# Side-chain preferences at a minibinder interface with monkeypox virus OPG091

The target is monkeypox virus protein OPG091, represented by this sequence: MDPVNFIKTYAPRGSIIFINYAMSLTSHLNPSIEKHVGIYYGTLLSEHLVVESTYRKGVRIVPLDRFFEGYLSAKVYMLENIQVMKIAADMSLTLLGIPYGFGHDRMYCFKLVAECYKNAGIDTSSKRILGKDIFLSQNFTDDNRWIKIYDSNNLTFWQIDYLKG

The starting design is a 77-residue minibinder: SIDRKNMTPEQRRAHVIEIIAVGPKLDAASGADRPAVRKELSDKIEESIKILRAHDDKQAKRFLDDVLLIKEMLERL

Predicted starting complex, target first:
């Protein structure tokens, strides 16, 4: 199943979407090219939207299908508590316009998700790198509260059993 | 009246967030209420475009992209 159709059909609002994009010759100078994450807002005016932070645009809204342009692989995660997820999705819009970066008043892609969920009562662990606390994809995917519901490289029966429920 | 060219970045951001907040109201509106809510959203979108175009900084340009996306979504609706 294609990830856009999966998310439109099964993913609750607040699901987090990890994407790997095709690497370019300049990818070492642009951190947004290799690994990326967005938070699924849900529908607004019949459009499925993602909130993300990109190097050029900072925190912005993007249509779900455009979020997936050029992807190589995708994974989708959710929490058991749907109400927490709804709160995090709603909070994502309050962060619109914050510029991209690693400073305390900046927002890189993993920090955006961690911040949305912190406002919903979920603290994400971080990794200490060069004296700073940095959020990485592993801080979500290695946390057993996060449930993988989609993997473009391994579509197994676990996603069907959980969502049928 | 609001002086469009003297709005702070925070005031401009609040305007954009207010537009997005009206979107769910339109999605929930039914029957006779829907045209009024659609007009409210359209009016807020046009006002925000005027505000954002009165500024030439990067933040205003990024927000203009968001508002123009919402305008396009409304026009297809």
């Amino acid at each position: 199943m294609d990830p856009v159709n999966f998310i439109k059909t099964y993913a609750p609002r607040g699901s987090i979407i990890f994407i790997n994009y095709a690497m370019s010759l300049t990818s070492h100078l642009n951190p947004s090219i290799e690994k990326h994450v967005g938070i699924y807002y849900g529908t607004l005016l019949s459009e499925h939207l993602v909130v993300e932070s990109t190097y050029r645009k900072g925190v912005r809204i993007v249509p779900l299908d455009r979020f997936f342009e050029g992807y190589l692989s995708a994974k989708v995660y959710m929490l058991e508590n749907i109400q927490v997820m709804k709160i995090a999705a709603d909070m994502s819009l309050t962060l619109l316009g914050i510029p991209y970066g690693f400073g305390h008043d900046r927002m890189y892609c993993f920090k955006l998700v961690a911040e949305c969920y912190k406002n919903a009562g979920i603290d994400t662990s971080s990794k200490r790198i060069l004296g700073k606390d940095i959020f990485l994809s592993q801080n979500f995917t290695d946390d057993n509260r996060w449930i993988k519901i989609y993997d473009s490289n391994n579509l197994t029966f676990w996603q069907i059993d959980y969502l049928k429920g | 009246s609001i002086d469009r060219k003297n709005m702070t970045p925070e005031q401009r951001r609040a305007h954009v967030i207010e537009i997005i907040a009206v979107g769910p109201k339109l999605d929930a509106a039914s029957g006779a209420d829907r045209p009024a809510v659609r007009k409210e959203l359209s009016d807020k979108i046009e006002e925000s475009i005027k505000i954002l175009r009165a500024h030439d900084d990067k933040q205003a340009k990024r927000f203009l992209d968001d508002v123009l996306l919402i305008k396009e979504m409304l026009e297809r609706l």

The site combines target strands, which carry Leu44, Glu47, Lys57 and Ile61, with a loop at Leu45 and a helix end and loop running from Leu93 to Pro99. The binder meets it mainly through its first and third helices. All structures and binding effects described here are computed predictions, and experiments might show something different.

Mutations always refer to the binder. Each mutant is built from, and compared with, the working design, meaning the best design up to that point.

## The target backbone at Leu96 and Lys57

The first mutant carries p.Arg13Gln in helix 1, where arginine hydrogen-bonds to the backbone of target Thr94 and Leu96. In a word, the prediction is worse, and arginine stays. Glutamine keeps only the bond to Leu96, probably because its shorter side chain, with fewer hydrogen-bond donors, cannot span both sites.

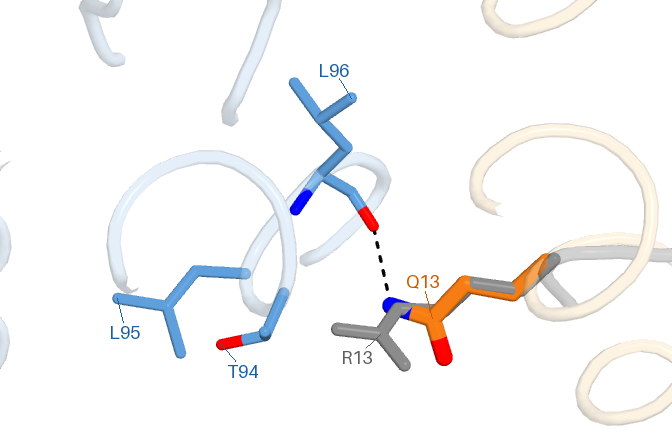
The p.Arg13Gln site beside target Thr94, Leu95 and Leu96, with the old side chain gray, the new one orange and target residues blue. Each close-up shows one of several predicted models, with close polar atoms joined by dashes; the description keeps to bonds found in a majority of the models.

In helix 3, p.Arg62Asn replaces an arginine that lies against target Lys57 and bonds to its backbone. The mutation is expected to strengthen the complex, and it enters the working design. Asparagine retains both interactions, while binder Lys58 gains a hydrogen bond to the backbone of target Arg56. A compact polar residue may let this end of the helix settle more comfortably beside two basic target residues.

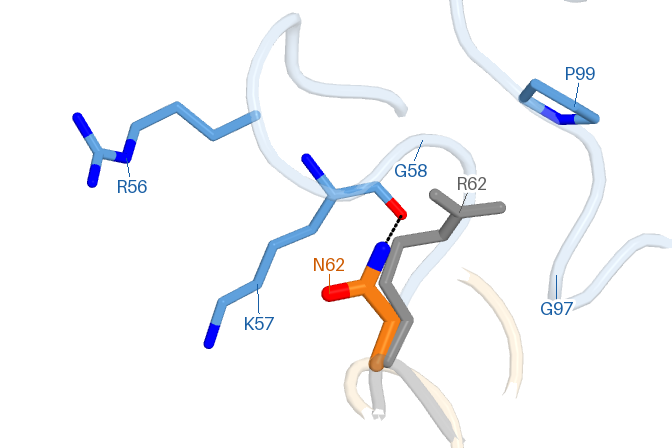
The p.Arg62Asn site with target Arg56, Lys57, Gly58, Gly97 and Pro99.

## The strand surface at Lys57, Ile61 and Leu44

The mutations p.Asp65Glu and p.Asp66Val alter adjacent aspartates, the former salt-bridged to target Lys57 and the latter resting on target Ile61. If the binder takes on both, its engagement will likely be severely impaired, so the pair is set aside. Both local contacts survive, but binder Arg13 and Ile17 lose contacts around target Thr94 and Leu95. The pair may shift how the binder sits, although this mutant cannot apportion the effect.

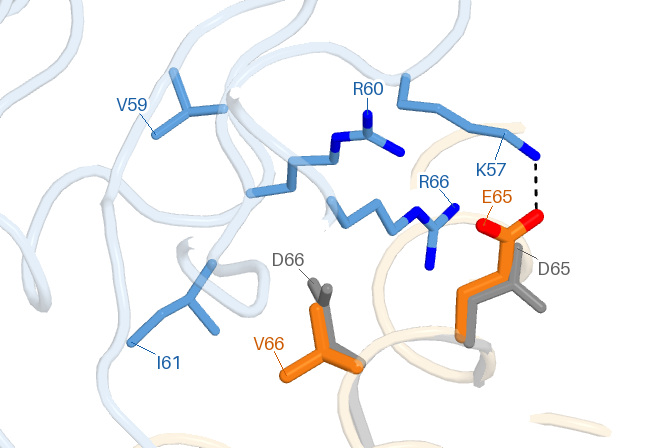
The p.Asp65Glu and p.Asp66Val sites with target Lys57, Arg60, Ile61 and Arg66.

The next mutant combines p.Asp66Val, again facing target Ile61, with p.Pro24Ala, which replaces a helix 1 proline lying against target Leu44. The predicted verdict is better, and both mutations are carried forward. Valine maintains the Ile61 contact, alanine only grazes Leu44, and binder Arg13 and Ile17 rearrange their packing along target residues 93 to 96. Alanine suits a helix better than proline does, which may contribute, though neither change is isolated. The tolerance of valine here suggests that the preceding penalty involves binder Glu65.

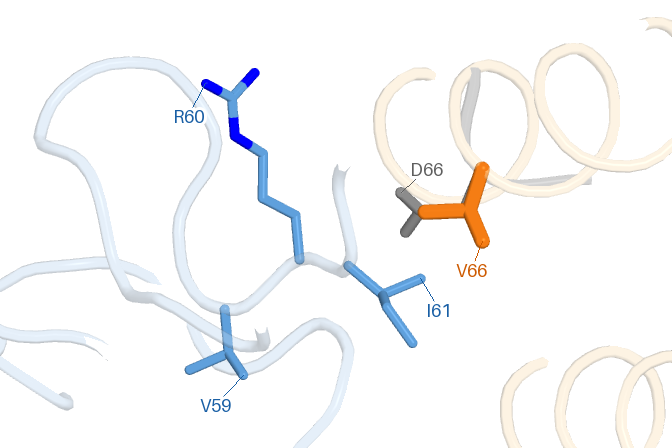
The p.Asp66Val site with target Val59, Arg60 and Ile61.

## The loops at Arg56 and Leu96 to Pro99

In the pair p.Asp56Thr and p.Lys58Gln, the original loop aspartate has no stable target contact, and the lysine now only brushes target Tyr55 and Arg56. The complex is expected to be about as stable as before, and neither mutation is retained. Threonine makes no lasting contact and glutamine remains marginal, consistent with peripheral positions. Binder Gln59 gains a bond to the backbone of target Gly97 without evident benefit.

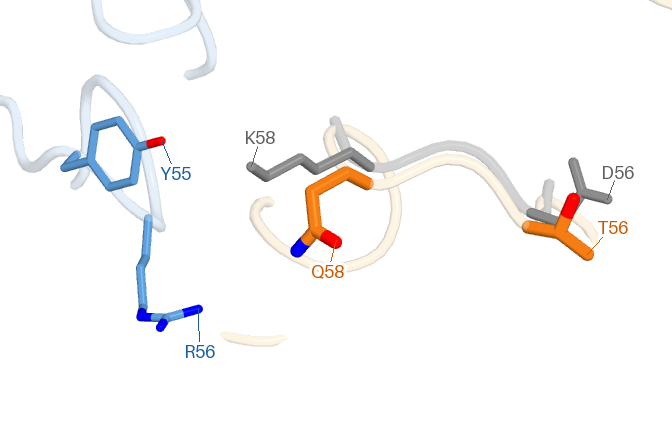
The p.Asp56Thr and p.Lys58Gln sites with target Tyr55 and Arg56.

The mutations p.Val16Ile and p.Phe63Gln replace a valine that skims target Leu96 and a phenylalanine that covers target Leu96 and Gly97. With both, engagement will likely be slightly enhanced, and they join the working design. Isoleucine still makes little contact, whereas glutamine hydrogen-bonds to the Leu96 backbone. Elsewhere the binder gains packing against target Thr94, Leu95 and Pro99, while its Val66 leaves target Ile61. Exposed loop backbone plausibly favors an amide partner over an aromatic ring, but the small gain belongs to the pair.

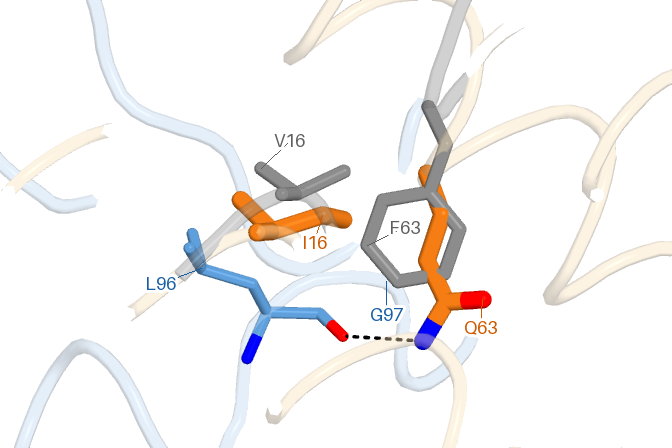
The p.Val16Ile and p.Phe63Gln sites with target Leu96 and Gly97.

Next, p.Ile2Pro alters a loop residue with no persistent target contact, and p.Gln59Met a glutamine lying against target Gly97 and Ile98. The computed effect is best summarized as neutral, and the working design stands. Methionine extends its reach to target Pro99, but binder Arg13 loses its hydrogen bonds to the target backbone, so gain and loss may offset each other.

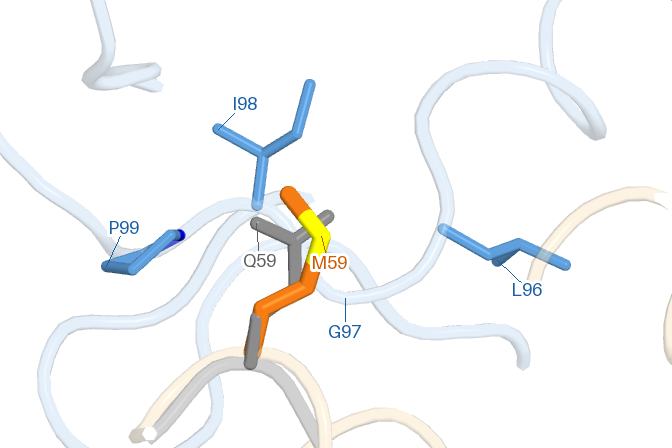
The p.Gln59Met site beside the target loop from Leu96 to Pro99.

## The target face along binder helix 3

The reversion p.Val66Asp removes a valine that now contacts target Arg60 and Leu96. It is expected to leave binding essentially unchanged, and valine is kept. Aspartate lies against target Arg60 and Ile61 and bonds to the Ile61 backbone, apparently a fair exchange for nonpolar packing. This hints that p.Pro24Ala supplies the earlier gain, although the surrounding sequence has since changed.

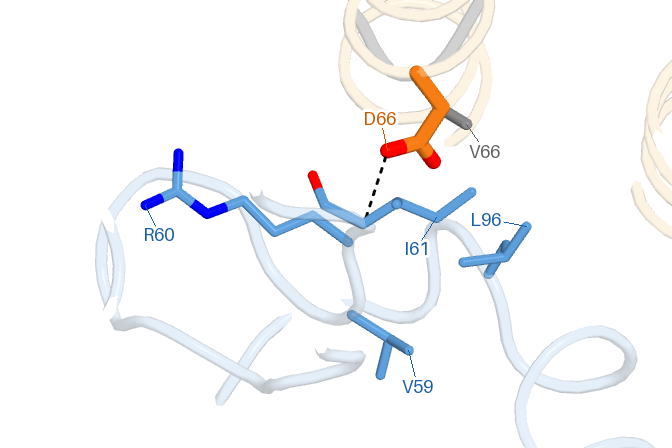
The p.Val66Asp site with target Val59, Arg60, Ile61 and Leu96.

At the end of helix 3, p.Arg76Asn replaces an arginine that forms a salt bridge with target Glu47. If the binder takes on this mutation, its engagement will likely be preserved; the working design is unaltered. Asparagine finds no stable partner on the target, suggesting that the bridge contributes little, as is common where water competes for both charges.

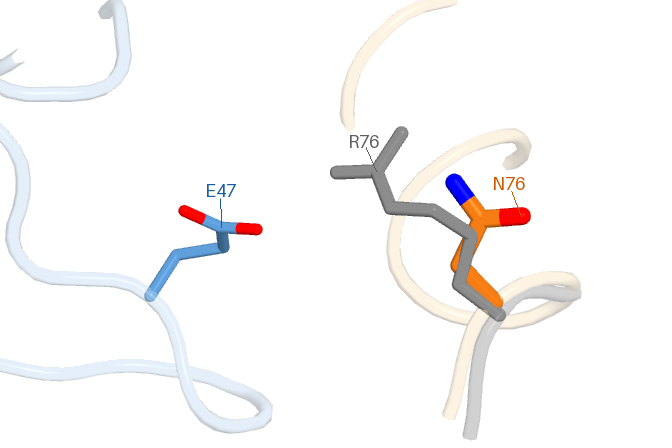
The p.Arg76Asn site with target Glu47.

The following mutant joins p.Asn62Arg with p.Met73Leu. The asparagine bonds to the backbone of target Lys57 and Gly97, and the methionine sits among target Leu44, Leu45, Glu47 and Leu49. The prediction, in short, is worse, and neither is adopted. Arginine reaches target Pro99 but forfeits the Gly97 bond, binder Lys58 loses its bond to target Arg56, and leucine touches only Leu45 and Glu47. The earlier single mutant at binder position 62 makes arginine the likelier cause, without excluding a cost from leucine.

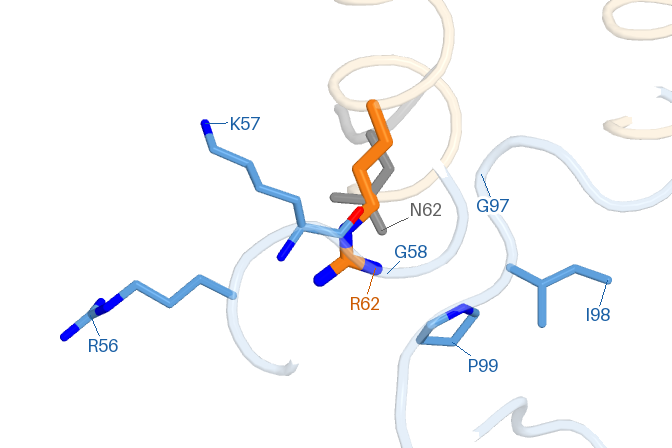
The p.Asn62Arg site with target Arg56, Lys57, Gly97 and Pro99.

## The nonpolar surfaces at Leu93, Leu44 and Pro63

In helix 1, p.Ile17Val shortens a residue touching target Leu93 and Thr94, and p.Ile20Glu replaces one touching target Leu44 and Leu93. Together they are expected to weaken the complex greatly, and both isoleucines stay. Valine loses Thr94, and binder Arg13 loses its bond to target Leu96. Glutamate hydrogen-bonds to target Tyr41 but remains against the two leucines. The cost of stripping water from a charge in this setting is a plausible explanation, though the smaller valine may also contribute.

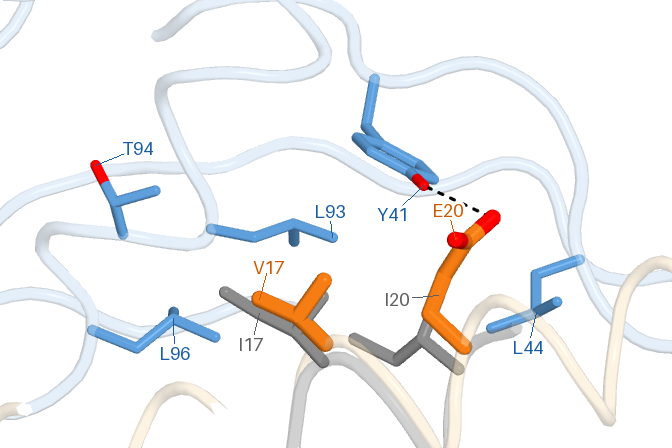
The p.Ile17Val and p.Ile20Glu sites with target Tyr41, Leu44, Leu93 and Thr94.

The single mutation p.Met73Ile returns to the methionine that contacts target Leu44, Leu45, Glu47 and Leu49. Engagement will likely be maintained, and methionine remains in place. Isoleucine reaches only Leu45 and Glu47, and the salt bridge from binder Arg76 disappears. A shorter hydrophobic residue thus seems sufficient, which also supports attributing the cost of the p.Asn62Arg and p.Met73Leu pair to arginine.

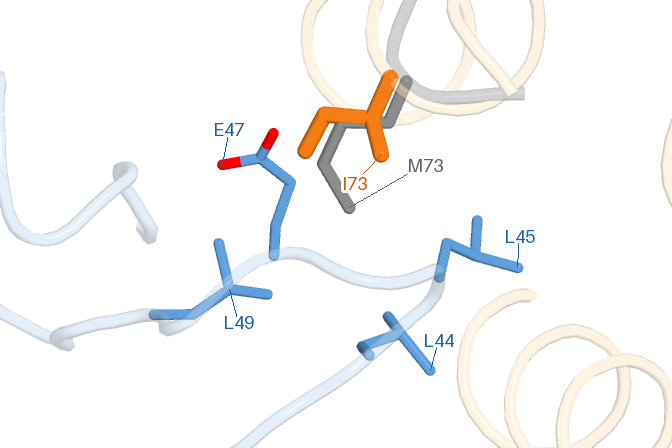
The p.Met73Ile site with target Leu44, Leu45, Glu47 and Leu49.

One helical turn away, p.Leu69Trp enlarges a residue resting on target Ile61 and Pro63. In a word, the modelled result is neutral, and leucine is retained. Tryptophan keeps only the Pro63 contact, and binder Arg76 again loses its salt bridge. There appears to be room for the ring but no additional surface for it to exploit.

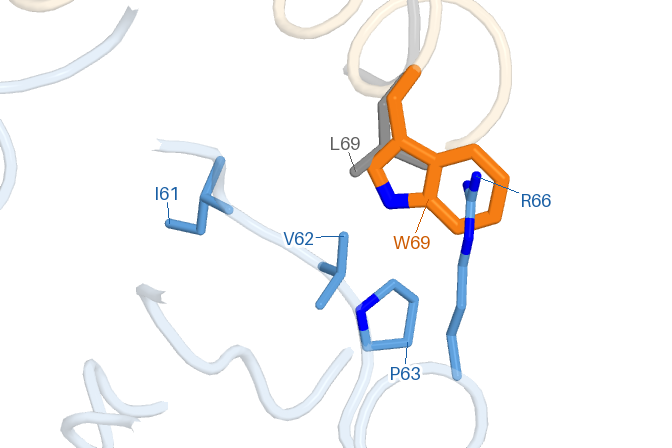
The p.Leu69Trp site with target Ile61, Val62, Pro63 and Arg66.

## The Gly97 loop and the neighboring strands

The mutations p.Gln59Met and p.Gln63Phe replace two glutamines, the former lying on target Gly97 and Ile98 and the latter bonded to the backbone of target Leu96. The pair is expected to weaken the complex and is not kept. Methionine contacts target Gly97 and Pro99, phenylalanine trades the hydrogen bond for packing on Leu96 and Gly97, and contacts with target Arg56, Thr94 and Leu95 are lost elsewhere. Since p.Gln59Met is tolerated alongside p.Ile2Pro, losing the amide at binder position 63 is the more probable cause.

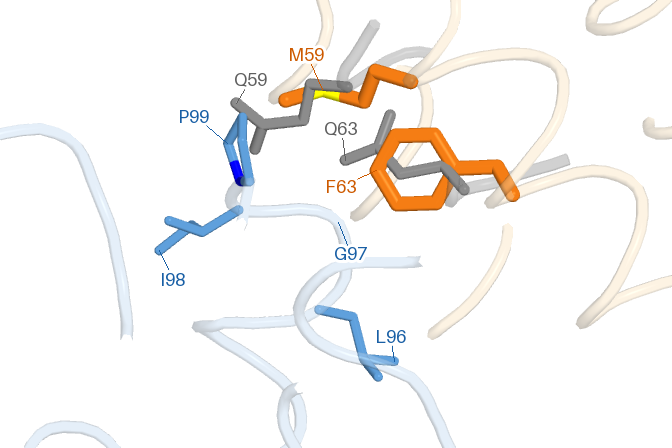
The p.Gln59Met and p.Gln63Phe sites along target Leu96 to Pro99.

Another mutant pairs p.Val66Asn, at the valine touching target Arg60 and Leu96, with p.Met73Ile, at the methionine spanning target Leu44, Leu45, Glu47 and Leu49. If the binder takes on both, engagement will likely be preserved, and neither is carried forward. Asparagine reproduces the contacts of aspartate, including the bond to the target Ile61 backbone, while isoleucine again covers a smaller area. Both positions appear to accept alternatives of similar size.

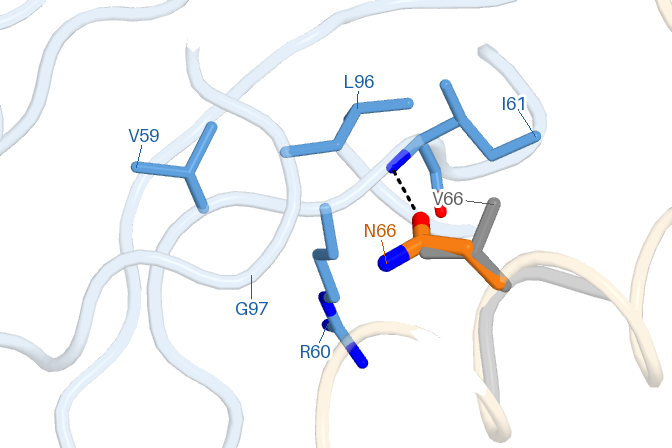
The p.Val66Asn site with target Val59, Arg60, Ile61 and Leu96.

With p.Lys58Gln and p.Gln59His, the binder gives up a lysine that bonds to the target Arg56 backbone and touches target Pro99, and a glutamine lying on target Gly97 and Ile98. The predicted verdict is neutral, leaving the working design as it is. The new glutamine retains only Pro99, while histidine contacts Ile98 and Pro99. The lysine's hydrogen bond therefore seems dispensable, and is unlikely by itself to explain the benefit of p.Arg62Asn.

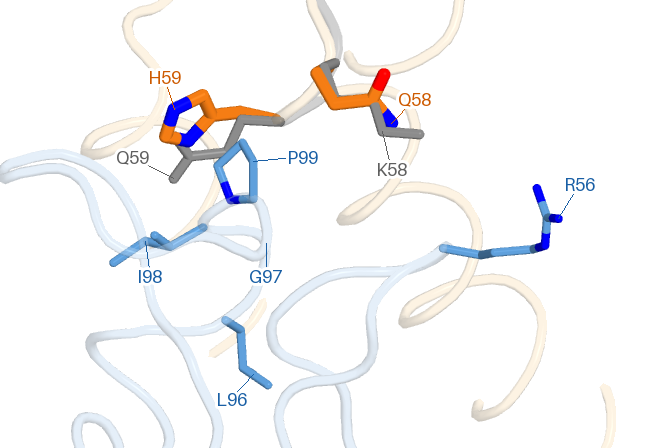
The p.Lys58Gln and p.Gln59His sites with target Arg56, Gly97, Ile98 and Pro99.

In helix 1, p.Ile16Val and p.Ala24Leu alter residues that scarcely reach target Leu96 and Leu44, respectively. They are expected to leave the strength of the complex about the same, and are not adopted. Valine remains marginal, and leucine settles against Leu44 while binder Arg13 loses its contacts with target Leu95 and Leu96. These effects may cancel, and size at binder position 24 may matter less than the absence of proline.

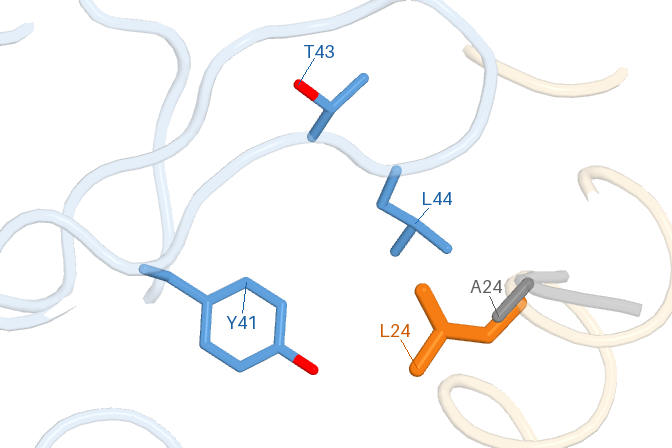
The p.Ala24Leu site with target Tyr41, Thr43 and Leu44.

## The interface as a whole

The best design overall has this sequence: SIDRKNMTPEQRRAHIIEIIAVGAKLDAASGADRPAVRKELSDKIEESIKILRAHDDKQAKNQLDVVLLIKEMLERL

It carries p.Val16Ile, p.Pro24Ala, p.Arg62Asn, p.Phe63Gln and p.Asp66Val. Its predicted binding is far better than that of the starting design, and its interface is modelled with confidence.

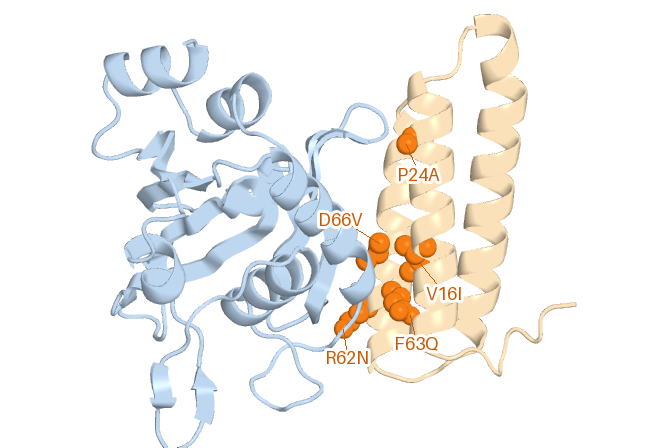
The whole final complex, with the target pale blue, the binder pale orange and side chains that differ from the start as orange spheres.

The predictions favor a binder that offers hydrogen bonds to exposed target backbone and nonpolar side chains to the target leucines. Binder Arg13 provides a long donor for target Thr94 and Leu96, binder Asn62 a compact amide between target Lys57 and Gly97, and binder Gln63 a further amide for target Leu96. Binder Ile17 and Ile20 together cover target Leu44, Leu93 and Thr94, while binder Leu26, Asp27, Leu41 and Leu77 surround target Leu45 but remain untested. Paired mutations also support keeping aspartate at binder position 65, opposite target Lys57, and a helix-compatible residue at position 24.

The predictions disfavor glutamine at binder position 13 and arginine at 62. On the less direct evidence of paired mutations, they also argue against proline at 24, phenylalanine at 63, a charge at 20 combined with a smaller residue at 17, and glutamate at 65 beside valine at 66. Binder positions 58, 59, 66, 69, 73 and 76 are more permissive, and an added contact there need not improve predicted binding.